Biochemist: A lone tryptophan sits among the helices and loops of this site, on an SDR family NAD(P)-dependent oxidoreductase from Pseudomonadota. The binder is a nanobody, numbered sequentially along its chain.

Target: MQAESDRRVAIVTGAGNGLGKAYAIALARRGVRVVVNDLGSEAEAVAEEIGRFGGEAFAARCSVTDEQAVPAMVADAIGRWGRIDVLINNAGILRSRGFARTELADFKALVDVNLIGAAVCSHAVWEQMRAQGHGRILMTTSEGALYPTPGAAGYAAAKLGLVGLMNSLSAEGAKLSAVSTNGTDLRL

Starting binder: QVQLVESGGGSVQAGGSLRLSCAASGYTDDIGVMAWFRQAPGKGDERVAVIDVRFDAANYADSVKGRFTISQDNAKNTVYLQMNSLKPEDTALYYCASIRYGSKSPDDYNWGQGTQVTVSS

Predicted structure:
């Protein structure tokens, strides 16, 4: 086991179920301390599951688009564990509908959660990771952003936007960022 | 180097209020997070509140949520802990920490000496 003072710290957004939960559990089994972010009580359930196998985690119930709650979550992690080594921007929503019938509020929500939420979280950890000289920010993208399917306009726009955000952040701090496609090749 | 000086501790009856201050001096430009901790007799350290200085964003331990408020005055490099509805179990040595950008572990924190809070029933 890693010494307590040397253990890495990860934040996983949308970690209450699905791929986010899988990332959180995999990291915790490797001895990483995990912030389990999600909107609902699923975050607490995942943190409890991690605790049951001897891992270390806490739940952070907040929207990734909340520009006050996200920095508070980051400050809590820093205050608790003193470092942040990994951010996995996994939170996202999908709402399928043909473009002519898409309500623009749903389109905005898709961009907000899937793209702006990643920017909010990445911004919140940026200075800590940059000053550490170490950190990894992972964006969960999708091949569907390049090969459009009917009904996915907002999702595709947001996911392709993540590629642009990732490239820009990589230019500013190359060792701090990585791109992951839809959970099929996540290397940490 | 950052020096932290706490003040505002003392004795109060249950239900009362106290306001703690933590004044930072020295090389304060790098401070990213300020936190309040407490150590009750015979217990380990508990982090009760944290604030991100840049975002003015606060988080609280469940044990104090709704009763304690952390705030800051950036012009004075000072953070405060307003403690309301105090209970005997809040009796502890309260101390602050500053956490600069680039921290890699709690060993990198700057710690204050602490101020005693005693809540009598």
């Amino acid at each position: 086991m890693q010494a307590e003072s040397d253990r890495r710290v990860a934040i996983v957004t949308g970690a209450g179920n699905g791929l986010g939960k899988a990332y959180a559990i995999a990291l915790a089994r490797r001895g990483v301390r995990v912030v389990v972010n999600d909107l609902g009580s699923e975050a607490e359930a995942v943190a409890e599951e991690i605790g049951r196998f001897g891992g270390e985690a806490f739940a952070a119930r907040c929207s990734v688009t909340d520009e006050q709650a996200v920095p508070a979550m980051v400050a809590d992690a820093i205050g608790r564990w003193g470092r942040i080594d990994v951010l996995i921007n996994n939170a996202g929503i999908l709402r399928s509908r043909g473009f002519a019938r898409t309500e623009l509020a749903d389109f905005k929500a898709l961009v907000d959660v899937n793209l702006i939420g990643a920017a909010v979280c990445s911004h919140a950890v940026w200075e800590q990771m940059r000053a550490q000289g170490h950190g990894r920010i992972l964006m969960t993208t999708s091949e569907g952003a390049l090969y459009p399917t009917p009904g996915a306009a907002g999702y595709a726009a947001a996911k392709l936007g993540l590629v642009g955000l990732m490239n820009s952040l990589s230019a500013e701090g190359a060792k701090l960022s990585a791109v992951s496609t839809n959970g099929t090749d996540l290397r940490l | 180097q950052v020096q932290l000086v706490e003040s505002g501790g003392g004795s109060v009856q249950a239900g009362g209020s106290l306001r703690l201050s933590c004044a930072a001096s020295g090389y304060t430009d790098d401070i990213g997070v300020m936190a309040w901790f407490r150590q009750a007799p015979g217990k380990g350290d508990e982090r009760v509140a944290v604030i991100d200085v840049r975002f003015d964003a606060a988080n609280y331990a469940d044990s104090v949520k709704g009763r304690f408020t952390i705030s800051q005055d950036n012009a004075k490099n000072t953070v405060y802990l307003q403690m309301n509805s105090l209970k005997p179990e809040d009796t502890a040595l309260y101390y602050c920490a500053s956490i600069r950008y680039g921290s890699k572990s709690p060993d990198d924190y700057n710690w204050g000496q602490g101020t005693q809070v005693t809540v009598s029933s």

Structural biologist: Every structure and binding effect here, however plausible, is computed rather than measured. The binder's CDR2 lies against target P71, A72, A75 and D76, while its CDR3 reaches from I78 and the tryptophan, W81, across to Q128 and Q132.

Biochemist: Which direction does predicted affinity move with V50K/D52V?

Structural biologist: Sharply downward, with no reliable binding geometry. In the parent sequence, V50 in CDR2 rests on target A75 and D76, while D52 grazes P71 and A75. Lysine may be too long for that spot, though either edit could be responsible.

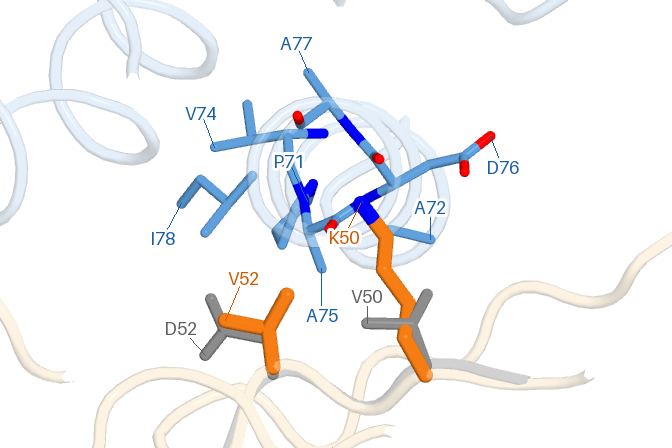
V50K/D52V laid onto the parent's pose near target P71, A75 and D76, with old side chains gray, new ones orange and target residues blue. In every panel, a dashed line is a polar contact in that particular model; only those that persist from model to model count as bonds in the text.

Biochemist: In the model, does V50N/G102V tighten or loosen the complex?

Structural biologist: It loosens it greatly, leaving the binder's placement uncertain. Asparagine puts a polar amide where valine meets target A75. In CDR3, G102 lies lightly against target Q128, A131 and Q132, where there may be little room for a side chain.

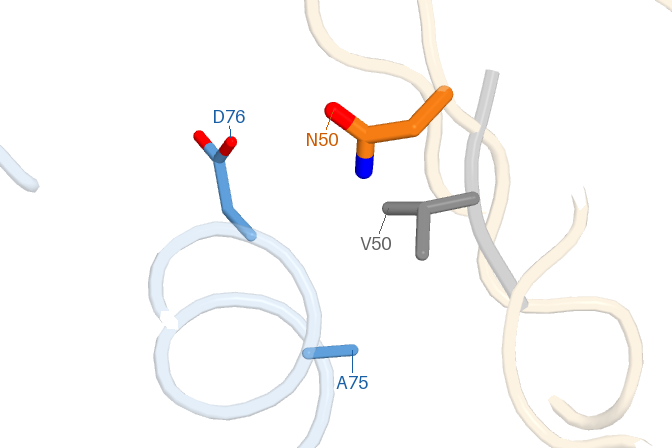
V50N beside target A75 and D76.

Biochemist: Does D56S/Y109S favour predicted binding or disfavour it?

Structural biologist: Disfavours it. Binder position 56 only brushes target Q68 either way. Y109 in CDR3, however, hydrogen-bonds to the target backbone at I78, G79 and G82, and serine makes no lasting contact, probably for lack of reach. Binder F55 also loses its backbone hydrogen bond to target Q68.

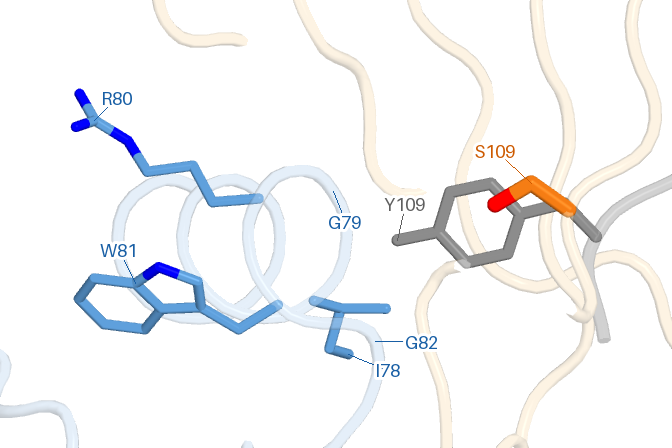
Y109S beside target residues I78 to G82.

Biochemist: Does F55N/Y109L improve the computed affinity?

Structural biologist: No, it drops steeply, and the model cannot settle on a complex. F55 in CDR2 lays its ring on target P71, H123 and A124, a surface asparagine would cover poorly. Leucine, meanwhile, lacks Y109's hydrogen-bonding hydroxyl. Either loss could matter.

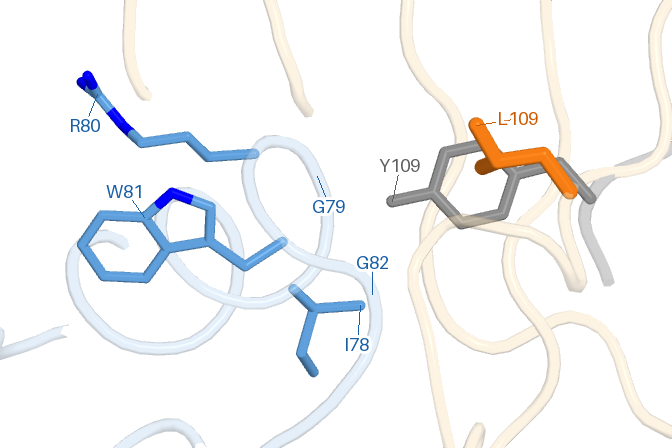
Y109L laid onto the parent's pose, beside target I78 to G82.

Biochemist: Is the V50R/G102T variant predicted to outperform the parent sequence?

Structural biologist: No, it underperforms badly, without a dependable docking. Arginine might seem a partner for target D76, but it is much bulkier than the valine resting there. Threonine adds a branched side chain near target Q128, so crowding is plausible at both positions.

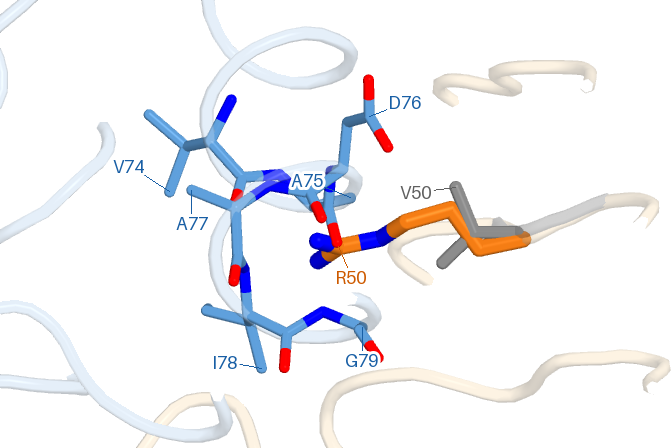
V50R laid onto the parent's pose, near target A75 and D76.

Biochemist: Would R100K/D107W hurt the binder's modelled grip?

Structural biologist: Yes, it would weaken it, and the binder docks differently. In the parent sequence these CDR3 residues skim target Q128 and S5, respectively. Now K100 skims target G183 and W107 skims L160. Such faint contacts don't explain the move.

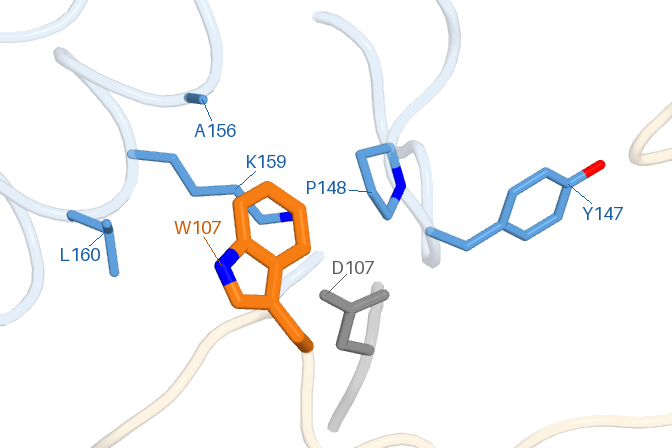
D107W with the old binder laid onto the new pose, near target Y147, K159 and L160.

Biochemist: Where does predicted affinity go with R54V/F55I?

Structural biologist: Far down, and no trustworthy arrangement emerges. Binder R54 lies against target E127, and valine has neither its reach nor its complementary charge. Isoleucine keeps position 55 hydrophobic, but perhaps cannot match a flat ring against target P71 and H123.

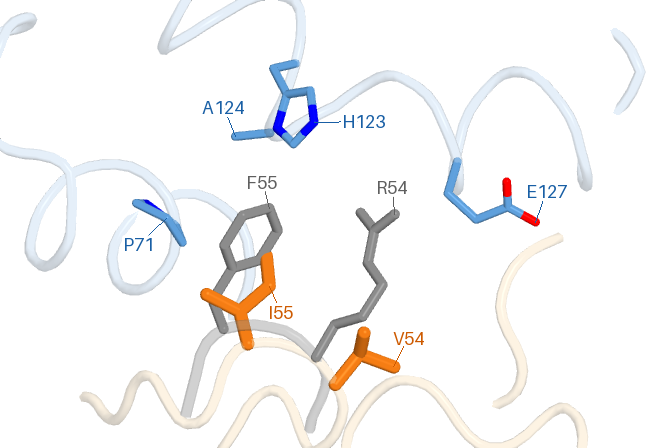
R54V/F55I beside target P71, H123, A124 and E127.

Biochemist: Does F55W/S105Y make the modelled complex tighter or looser?

Structural biologist: Much looser, with its geometry unresolved. Tryptophan is aromatic but may overfill the space F55 occupies. S105 in CDR3 just reaches target S5, W81 and G82, and tyrosine adds bulk there too, so the blame cannot be assigned.

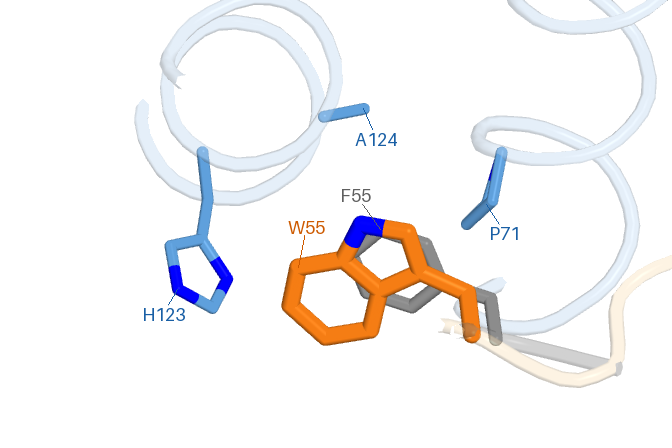
F55W beside target P71, H123 and A124.

Biochemist: Do the predictions favour or disfavour R100K/Y101L?

Structural biologist: They favour it, and this becomes the parent sequence. In CDR3, L101 keeps tyrosine's contacts with target E127 and Q128 and adds A131, while binder S105 gains a backbone hydrogen bond with target G82. Position 100 still only grazes target Q128. I infer that leucine fits the helix better, though it isn't tested alone.

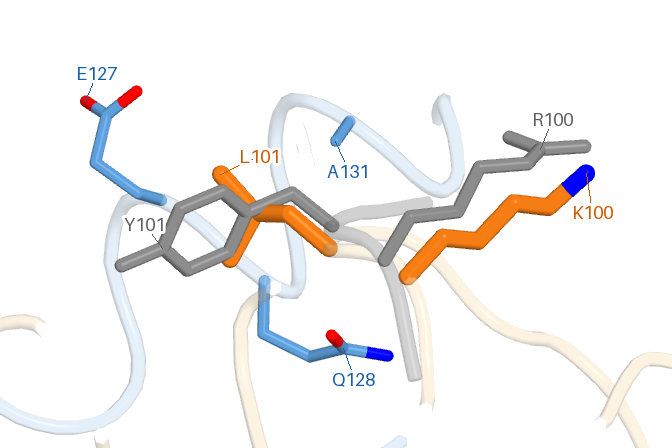
R100K/Y101L beside target E127, Q128 and A131.

Biochemist: Can you tell me whether G32S/K104R improves predicted affinity?

Structural biologist: It holds about steady, so the parent sequence stays. Position 32 in CDR1 makes no persistent contact either way. In CDR3, arginine reproduces K104's hydrogen bonds with target G82, R83 and Q132, all involving backbone atoms. Either long, basic side chain appears to serve.

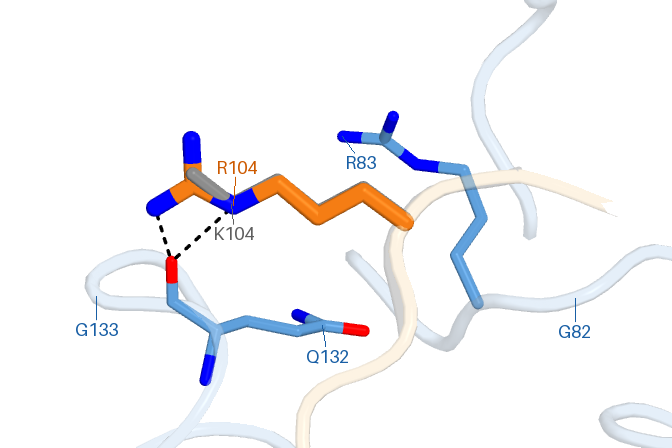
K104R beside target G82, R83 and Q132.

Biochemist: Does the F55I/A57L variant beat the parent sequence in modelled binding?

Structural biologist: No, it falls far short and finds no convincing placement. The ring at position 55 is gone again. A57 in CDR2 nestles against target P71 and A72, where a methyl group may be all that fits.

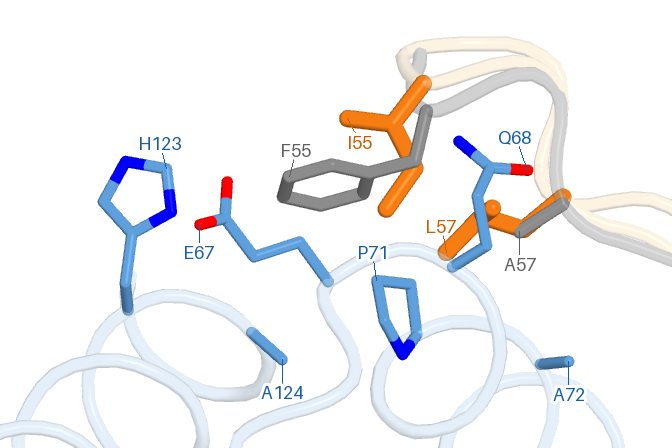
F55I/A57L laid onto the parent's pose, near target P71, A72 and H123.

Biochemist: Would D52S/I99L be expected to hurt the grip?

Structural biologist: No, it would improve it greatly, making this the new parent sequence. S52 merely brushes target A75, and L99 in CDR3 contacts target I78, as isoleucine does. Elsewhere, binder R54 gains a salt bridge with target E127, and Y109 settles onto G79 while giving up hydrogen bonds to I78 and G82. Removing a charge beside a nonpolar patch may help, as may leucine's shape, but their shares are unknown.

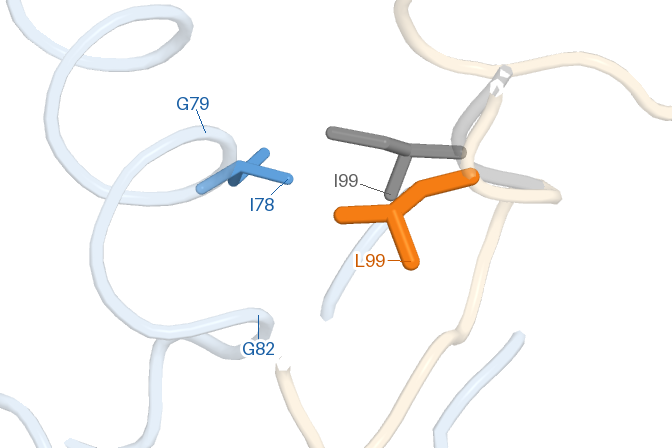
I99L beside target I78, G79 and G82.

Biochemist: Which way does computed affinity shift with K104L/Y109N?

Structural biologist: A long way down. L104 still touches target Q132 but loses the hydrogen bonds with G82, R83 and Q132, and N109 no longer holds target G79. Binder S103 also loses its bond to target G82. CDR3 seems to lose much of its polar anchoring.

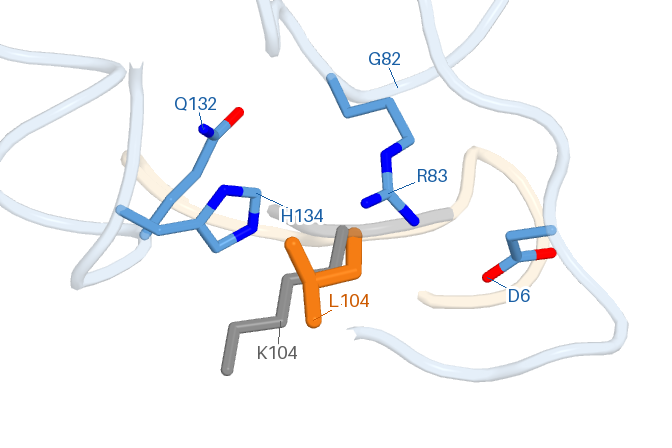
K104L beside target G82, R83 and Q132.

Biochemist: In the model, does D56Y/Y109S tighten the complex or loosen it?

Structural biologist: It loosens it considerably. Tyrosine at 56 hardly meets target Q68, just like aspartate, while S109 lets go of target G79. The binder's R54 salt bridge to E127 and its L99 contact with I78 also vanish. Y109S is common to two weaker variants, which makes it the likelier cause.

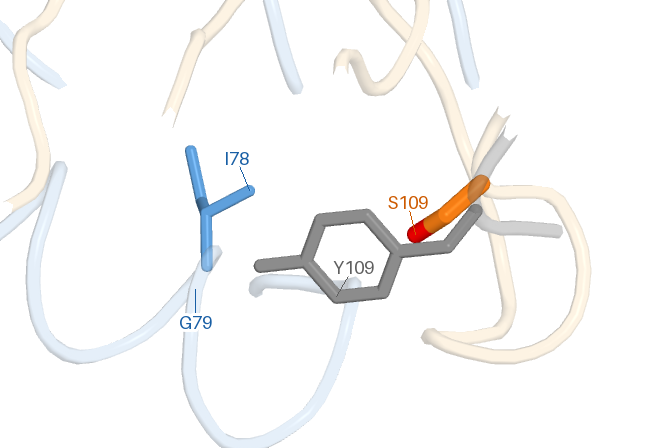
Y109S beside target I78 and G79.

Biochemist: Is A57L/G102A favourable or unfavourable for predicted binding?

Structural biologist: Strongly unfavourable, with no credible complex. Leucine again enlarges the side chain facing target P71 and A72. In this parent sequence, G102's backbone hydrogen-bonds to target Q128, and even a methyl might disturb that approach, although A57L alone could account for the result.

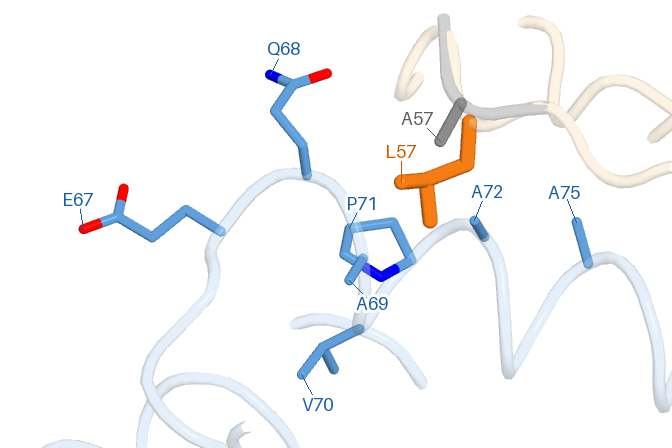
A57L laid onto the parent's pose, near target Q68, P71 and A72.

Biochemist: Does predicted affinity improve with V33M/G102L?

Structural biologist: No, it falls heavily, and the binding mode is unclear. V33 in CDR1 rests on target I78, where methionine may be too long. Leucine replaces the glycine beside target Q128, and every replacement of that glycine accompanies a large loss, though always with another edit.

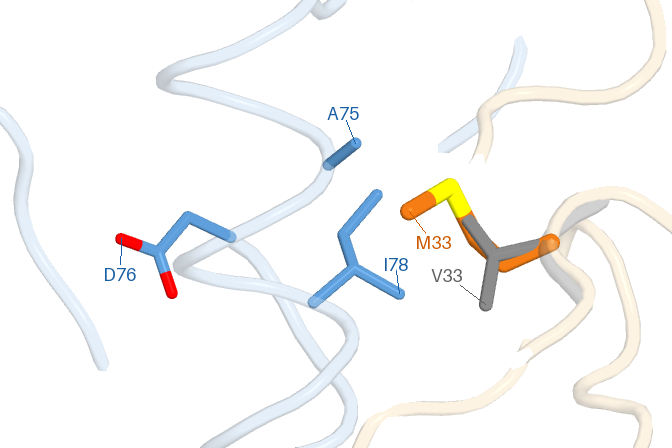
V33M laid onto the parent's pose, near target A75, D76 and I78.

Biochemist: Would the A57I/Y109N variant outperform the parent sequence in the model?

Structural biologist: No, it does far worse, with no well-defined position on the target. Isoleucine probably crowds target P71 and A72, while asparagine seems too short to replace Y109 at target G79.

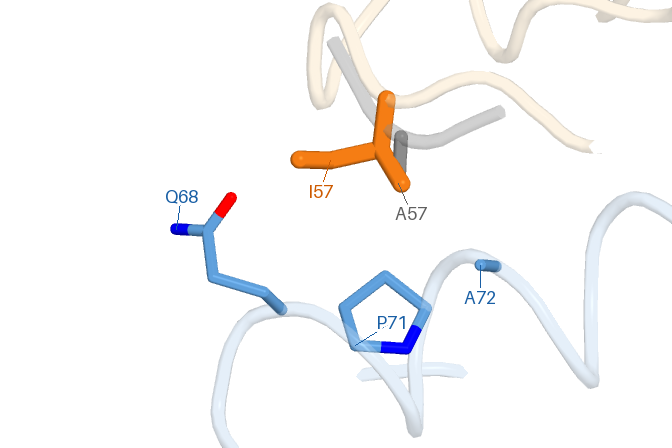
A57I beside target Q68, P71 and A72.

Biochemist: Would L99V/K100R weaken the predicted hold?

Structural biologist: Yes, severely. V99 still meets target I78, and R100 grazes Q128 as lysine does. Binder L101, however, loses target Q128 and A131. Gains elsewhere, including a restored hydrogen bond from Y109 to target I78, don't compensate. CDR3 may shift subtly, but the edited residues' own contacts don't explain so large a drop.

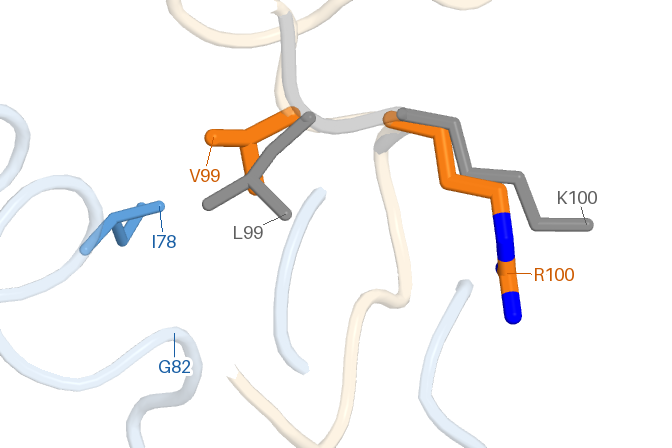
L99V/K100R beside target I78 and G82.

Biochemist: Which design comes out best overall?

Structural biologist: The one carrying D52S/I99L/R100K/Y101L. It is predicted to bind far better than the start, with a confidently modelled interface.

Its sequence: QVQLVESGGGSVQAGGSLRLSCAASGYTDDIGVMAWFRQAPGKGDERVAVISVRFDAANYADSVKGRFTISQDNAKNTVYLQMNSLKPEDTALYYCASLKLGSKSPDDYNWGQGTQVTVSS

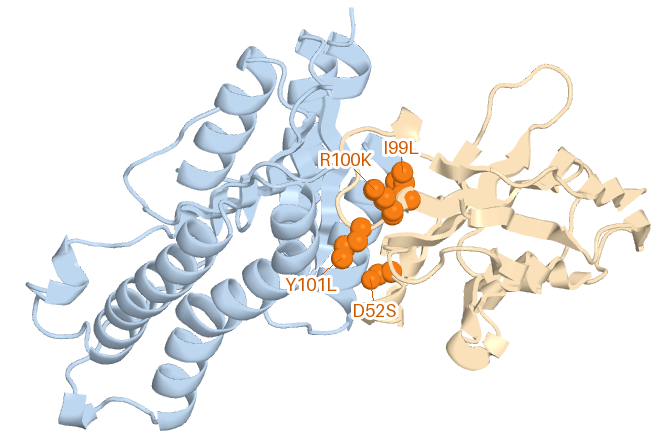
The whole final complex, with the target pale blue, the binder pale orange and side chains that differ from the start as orange spheres.

Biochemist: So what does this target want from a binder?

Structural biologist: The predictions favour compact side chains against its helices: binder V33 on target I78, V50 on A75 and A57 on P71 and A72, with serine at 52. They favour phenylalanine at 55 over target P71, H123 and A124. Binder R54 and framework R47 supply salt bridges to target E127 and D76, respectively.

In CDR3, they favour leucine at 99 on target I78 and leucine at 101 on E127, Q128 and A131, with lysine between them. Binder G102 and S103, followed by lysine or arginine at 104, provide hydrogen bonds around target G82, R83, Q128 and Q132. Binder P106 rests on target W81, and Y109 reaches the backbone of G79.

The changes to avoid appear to be long or polar side chains at 50, extra bulk at 57 or 102, valine at 99, leucine at 104, and replacing F55 or Y109. Since all edits come in pairs, each single-position preference remains an inference.